The target is a helix-turn-helix domain-containing protein from Arcobacteraceae, possibly a single domain of it. The site spans several helices and adjoining loops, with a hydrophobic patch bordered by charged side chains.

Target sequence: MNEQLIDKYLSDINELGFEKTLTLDSHDVAKIFRVETRTIVNWAKENIGPKCKKIGKSYLYTKRDVAQFLAQN

Starting antibody Fv: VH: QVQLVQSGAEVKKPGSSVKVSCKASGGTSSLPAMHWVRQAPGQGLEYLGYINPVLDITNYNEKFKGRVTITADKSTSTAYMELSSLRSEDTAVYYCARDGGSGRYDPLEYWGQGTMVTVSS VL: DVVMTQSPLSLPVTLGQPASISCRSSQSLVDDKGINELYWFQQRPGQSPRRLIYKASNRDSGVPDRFSGSGSGTDFTLKISRVEAEDVGVYYCMQDYRVPLTFGQGTKLEIK

Structure prediction before any mutation:
Amino acid sequence: MNEQLIDKYLSDINELGFEKTLTLDSHDVAKIFRVETRTIVNWAKENIGPKCKKIGKSYLYTKRDVAQFLAQN
Amino acid sequence: QVQLVQSGAEVKKPGSSVKVSCKASGGTSSLPAMHWVRQAPGQGLEYLGYINPVLDITNYNEKFKGRVTITADKSTSTAYMELSSLRSEDTAVYYCARDGGSGRYDPLEYWGQGTMVTVSS
Amino acid sequence: DVVMTQSPLSLPVTLGQPASISCRSSQSLVDDKGINELYWFQQRPGQSPRRLIYKASNRDSGVPDRFSGSGSGTDFTLKISRVEAEDVGVYYCMQDYRVPLTFGQGTKLEIK
């Protein structure tokens, strides 16, 4: 696993203004990836994209899981 | 301090192509999208498209209908914009601009110095 | 495409007086979190554009407090409380609600 690359993307996410954010929602991930929020929601429904948990109507992501997804691509 | 440095001015003939580079330096993040915007002499700003360099996601203004190609080289922190089938109307200053890395994911926080592309016969 | 319309396109102002620039969008710029995806840029003569205001009303770092943004939905305003000589240039509104990103036509601010 590319731990150095994951740590780099985690730092990058924090520098985008998420340093004090505990969890990301689909809107946050869409902004990070520069896509529409609907794209991220559709990926979550199809079990593709970063790991997430569905809580109510929302999909929630950890910064590290988003960073892991970025590192795999 | 993030800096975007673009390649130098170019003079091109109609029907040819131009490829402008934009190197990001001084910052720590390579994640934010890079955008391209042009400005014809005495005119306003016109959007060309963007790339997310990590995921290789691009989006182009349909006005340019396949004449524009935006690419990135993550290893050199450099983005490229290529415009093909050049016309005199493509004479403009071409800017790269990057989404914010120091703050929120707000658009076009950093701007390159611009690259003048002149298309003349 | 979202059409951005600025007025006035030319704005001569006496030094020290206020200035106001209007920007209207062809559709609402409010996203699913209630945030207006409207941005203001300044381009001084011979320079690259510089972002002044993000999310309609928030000043970027280093922007003097005489600049303020307001508005919501489709109607937005940039105000300069007291114009200074360094404020000469062209001001653009821009939306990031839909791709392609689109700019207003620009407002050229000049000192009378």

Binder residues are labelled VH or VL, and residues without a chain label belong to the target. Numbering runs sequentially along each chain and follows no antibody scheme. The hydrophobic patch includes Y9, L16, I32, F33 and L70, while D12, E15, D28, K31 and R34 are among the charges. All structures and binding outcomes here come from computation, not experiment.

Round 1 makes the change VL D96S in CDR-L3, and the result is a predicted loss. The aspartate forms a salt bridge with R34, which a neutral serine cannot do. That is a plausible cause, but the variant's pose is too uncertain to show its contacts.

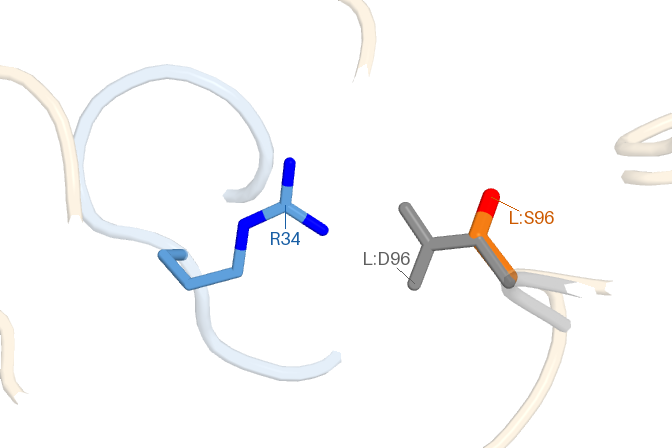
VL D96S beside target R34, with the old side chain in gray, the new one in orange and the target in blue. Here and below, any dashes link polar atoms that lie close in one sampled model; the description keeps to bonds found in a majority of the models.

Round 2 tries VL E37D in CDR-L1, which comes out level with the starting design. The shorter acid keeps the salt bridge to K31, so either length seems to serve. Elsewhere, VH Y105 trades contact with F18 for R34. The change is not kept.

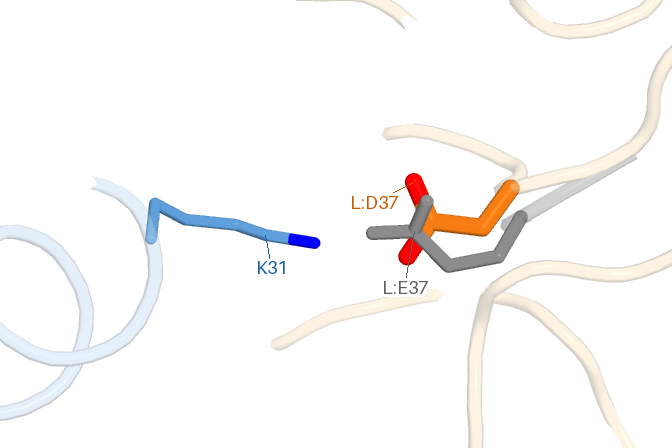
VL E37D with target K31.

In round 3, VH Y50F in CDR-H2 and VH D99E in CDR-H3 together underperform in silico. Phenylalanine still lies against R34 but lacks the hydroxyl that bonded to its backbone, and the longer glutamate retains the salt bridge to R34. Either could upset the fit around this arginine. Both are dropped.

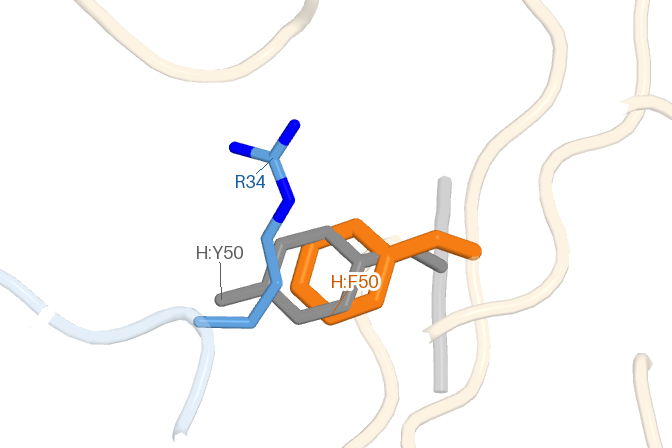
VH Y50F with target R34.

Round 4 pairs VH T28K with VH A33Y in CDR-H1 and comes out behind in the prediction. Lysine gives up the threonine's hydrogen bond to E15. Tyrosine keeps the alanine's contact with R34 and adds hydrogen bonds to the backbone of I32 and F33, but neighbouring loop residues lose contacts with K8, D12 and I13. Those losses may outweigh the new bonds, and the starting design remains the current lead.

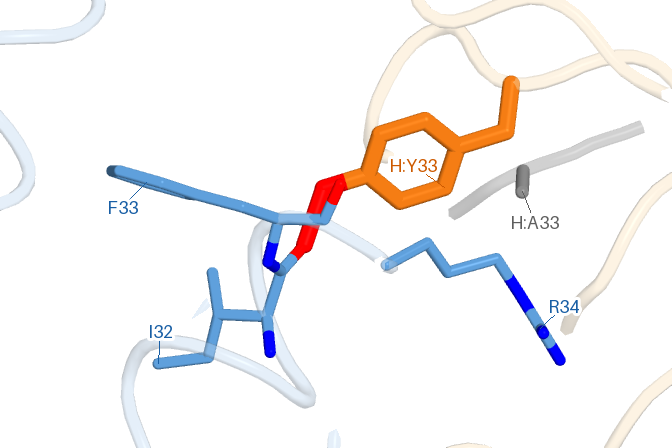
VH A33Y with target I32, F33 and R34.

Round 5 combines VH Y50F with VL V99A in CDR-L3, for a predicted gain. Phenylalanine again rests on R34 without the backbone bond, and neither residue at VL 99 holds a steady target contact. Elsewhere, VH S29 bonds to D12, and VH R104 gains contact with F18 and a salt bridge to D28. The contrast with round 3 hints that VH D99E was harmful or VL V99A helpful, though neither is isolated. Both of this round's changes carry forward.

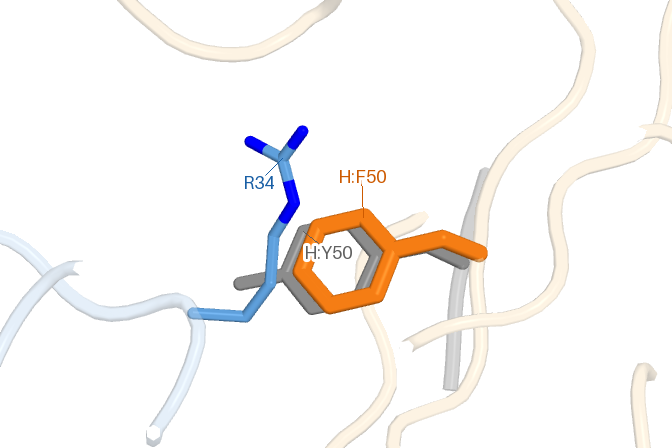
VH Y50F beside target R34.

With VH P32M and VH H35Q in CDR-H1, the round 6 design is much less likely to bind, by the model. Proline sits against L16, whereas methionine only grazes it, and VH 35 stays at the fringe of R34. The loop also loses contacts with D12, I32 and R34, suggesting that the pair disturbs its shape.

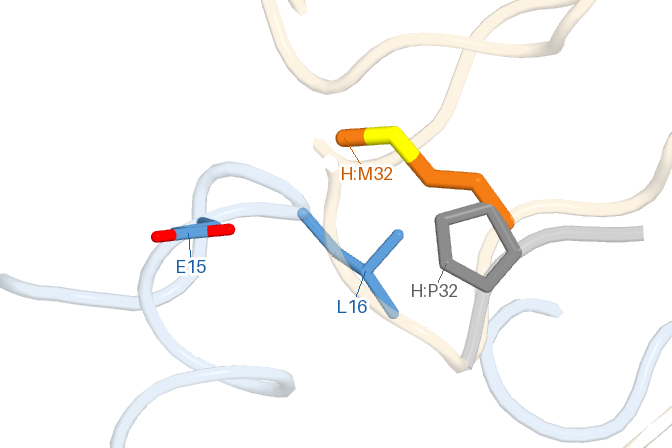
VH P32M with target E15 and L16.

Round 7 introduces VH F50E and, in CDR-H3, VH P107Y, at a large predicted loss. An acid replaces the ring lying against R34, and a bulky ring replaces a proline that only skims it. No reliable pose emerges, so contacts cannot show which change is responsible.

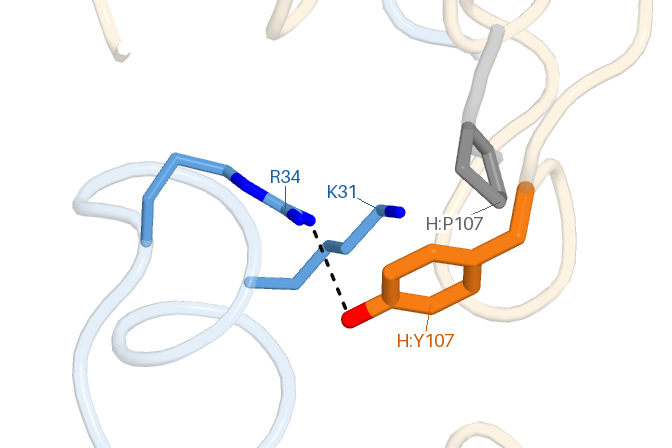
VH P107Y with target K31 and R34.

In round 8, VH R104L in CDR-H3 falls far behind in the prediction. In the current lead, this arginine lies along G17 and F18, hydrogen-bonds to T21 and pairs with D28. Leucine can make neither polar interaction and merely brushes L16 and G17. The cost probably comes from removing a side chain that is well engaged in this particular design.

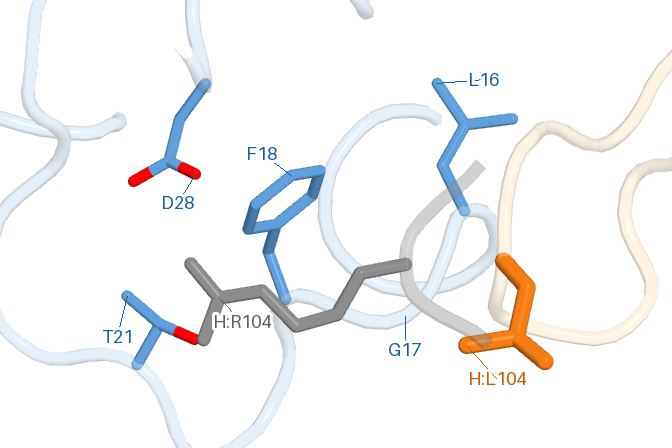
VH R104L with target L16, G17, F18, T21 and D28.

Round 9 tests VH P32E, which underperforms heavily in silico. The proline's nonpolar contact with L16 is at stake, and the variant cannot be placed on the target with confidence. Taken with round 6, this suggests that a compact, rigid residue suits the position better than a long, flexible one. The round 5 design remains the current lead.

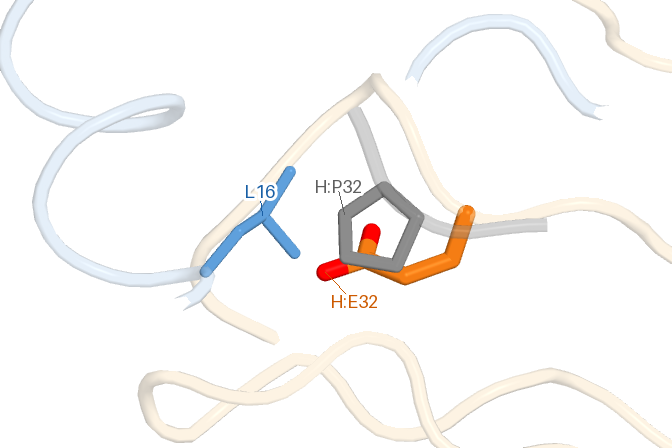
VH P32E with target L16.

Round 10 brings VH N52Q in CDR-H2, and it comes out ahead in the prediction. Asparagine bonds to the backbone of F33, while glutamine, one methylene longer, reaches the backbone of I32 and leans on R34. The extra reach appears to be worthwhile even though VH R104 lets go of F18 and D28. The change joins the current lead.

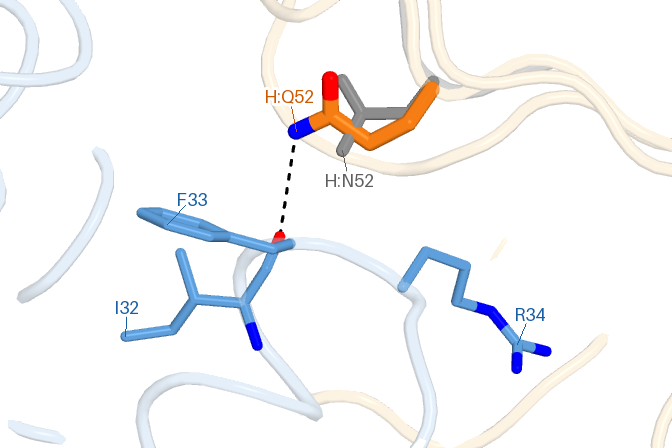
VH N52Q with target I32, F33 and R34.

Round 11 makes VH L31Y in CDR-H1, a large predicted loss. Leucine nestles among D12, I13, L16 and L70. Tyrosine touches D12, L16 and I32 but leaves I13 and L70, and VH Q52 loses its bond to I32. The larger, more polar side chain seems a poor fit for this hydrophobic patch.

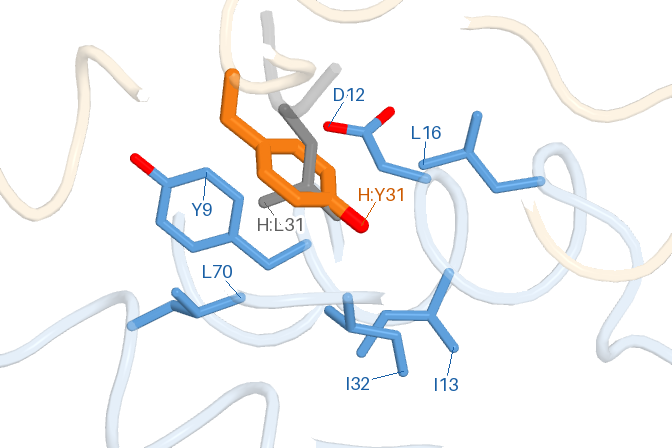
VH L31Y with target Y9, D12, I13, L16, I32 and L70.

In round 12, VH T28S leaves the prediction essentially unchanged. Serine's hydroxyl bonds to E15 as threonine's does, so the methyl group appears dispensable. New contacts between VL D32 and H27 bring no evident advantage, and the change is not kept.

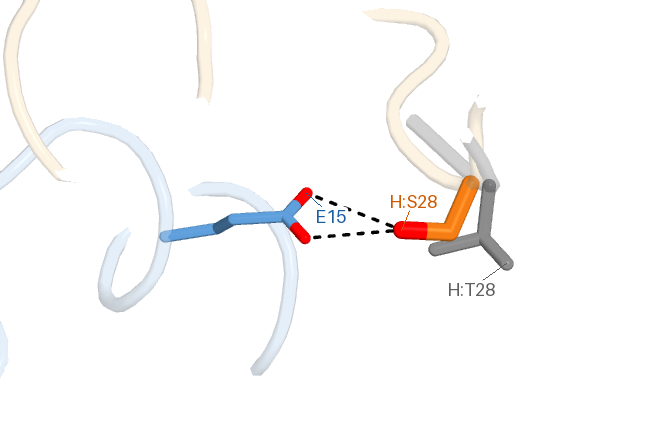
VH T28S with target E15.

Round 13 tries VH R104T, which ties with the current lead in silico. By now the arginine only skims L16 and G17, and threonine does the same. Unlike in round 8, there is no salt bridge to lose, which may explain the tolerance. Arginine stays.

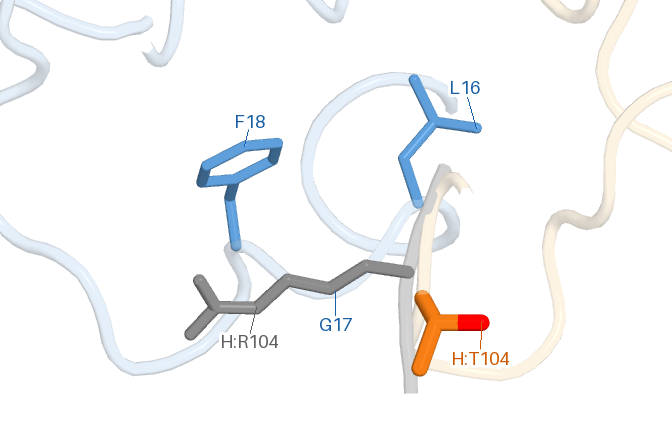
VH R104T with target L16, G17 and F18.

Round 14 combines VH V54Y in CDR-H2 with VH R104W, giving a design far less likely to bind, by the model. Tyrosine keeps the valine's contacts with Y9 and L70 and adds a hydrogen bond to D12, while tryptophan reaches F18. These added contacts do not explain the result, though the extra bulk may be hard to accommodate. Neither change is kept.

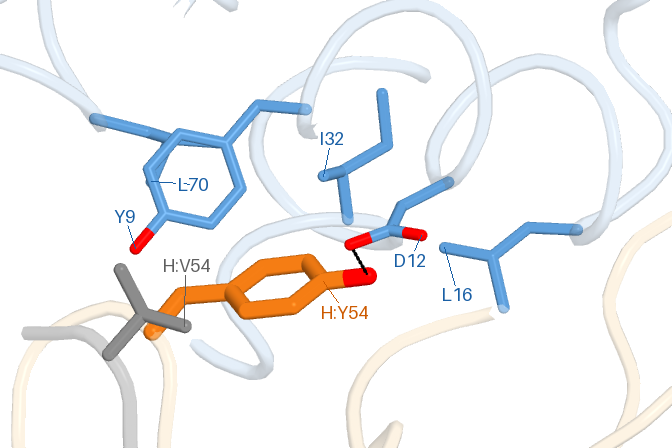
VH V54Y with target Y9, D12, L16, I32 and L70.

In round 15, VH P107A outperforms the current lead in silico. Neither proline nor alanine has more than a glancing contact with R34, but VH R104 recovers its contact with F18, its hydrogen bond to T21 and its salt bridge to D28. Removing the proline's backbone constraint may let CDR-H3 settle against the target. The change carries forward.

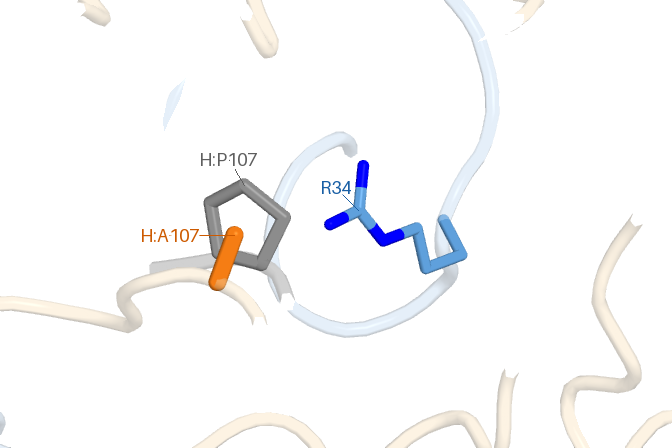
VH P107A with target R34.

Round 16 pairs VH S29N with VH S30W in CDR-H1, for no clear predicted gain or loss. Asparagine stays against D12, now bonding to its backbone and to E15. The serine at VH 30 hardly reaches K8, and tryptophan finds no stable partner. The current lead stands.

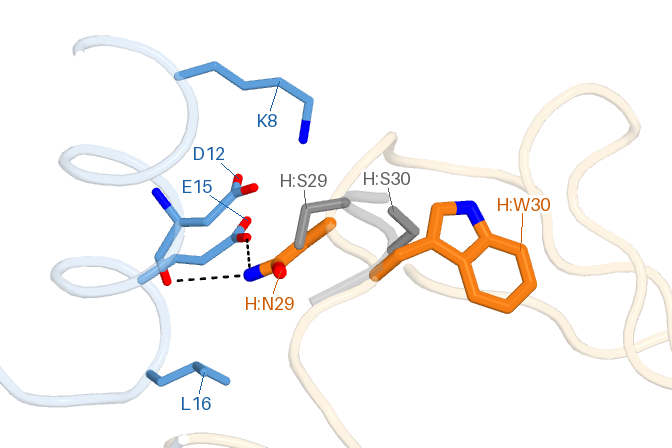
VH S29N and VH S30W with target K8, D12, E15 and L16.

Round 17 makes VH F50L, which comes out about even in the prediction. Leucine lies against R34 as phenylalanine does, although VH Y105 loses its own contact there. An aromatic ring therefore seems unnecessary at VH 50. The change is not adopted.

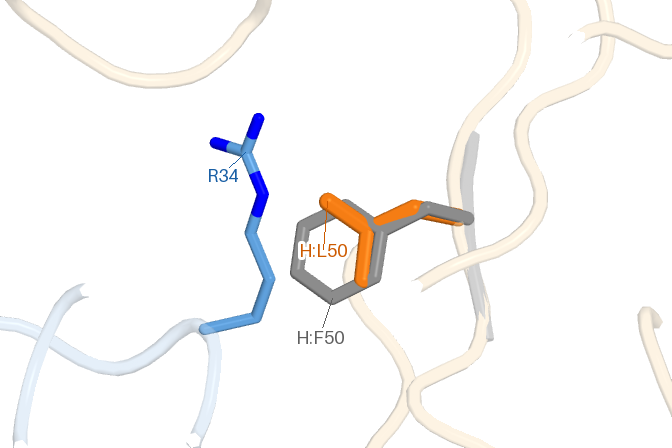
VH F50L with target R34.

The best design overall is that of round 15, carrying VH Y50F, VH N52Q, VH P107A and VL V99A. It shows a large predicted gain over the start, and its interface is modelled with confidence.

Final design: VH: QVQLVQSGAEVKKPGSSVKVSCKASGGTSSLPAMHWVRQAPGQGLEYLGFIQPVLDITNYNEKFKGRVTITADKSTSTAYMELSSLRSEDTAVYYCARDGGSGRYDALEYWGQGTMVTVSS VL: DVVMTQSPLSLPVTLGQPASISCRSSQSLVDDKGINELYWFQQRPGQSPRRLIYKASNRDSGVPDRFSGSGSGTDFTLKISRVEAEDVGVYYCMQDYRAPLTFGQGTKLEIK

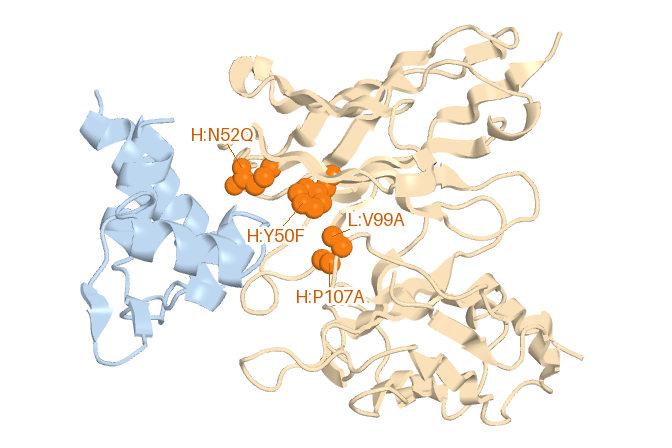
The final complex, with the target in pale blue, the binder in pale orange and side chains that differ from the start as orange spheres.

The predictions favor a binder that surrounds R34, with aspartates at VL 96 and VH 99, a nonpolar side chain such as phenylalanine or leucine at VH 50, and a glutamine at VH 52 that also reaches the backbone of I32. Over the hydrophobic patch they favor modest nonpolar residues, namely VH L31, VH P32 and VH V54. Either acid at VL 37 pairs with K31, and either threonine or serine at VH 28 can bond to E15. Arginine at VH 104 appears valuable when it reaches T21 and D28, as it does with alanine at VH 107.

The predictions disfavor serine in place of the acid at VL 96, tyrosine at VH 31, glutamate at VH 32 and leucine in place of an engaged VH R104. Tyrosine at VH 33, VH 54 or VH 107, tryptophan at VH 104 and glutamate at VH 50 or VH 99 are also suspect, though each appears only alongside another change. On this surface, a close fit seems to count for more than extra contacts from larger side chains.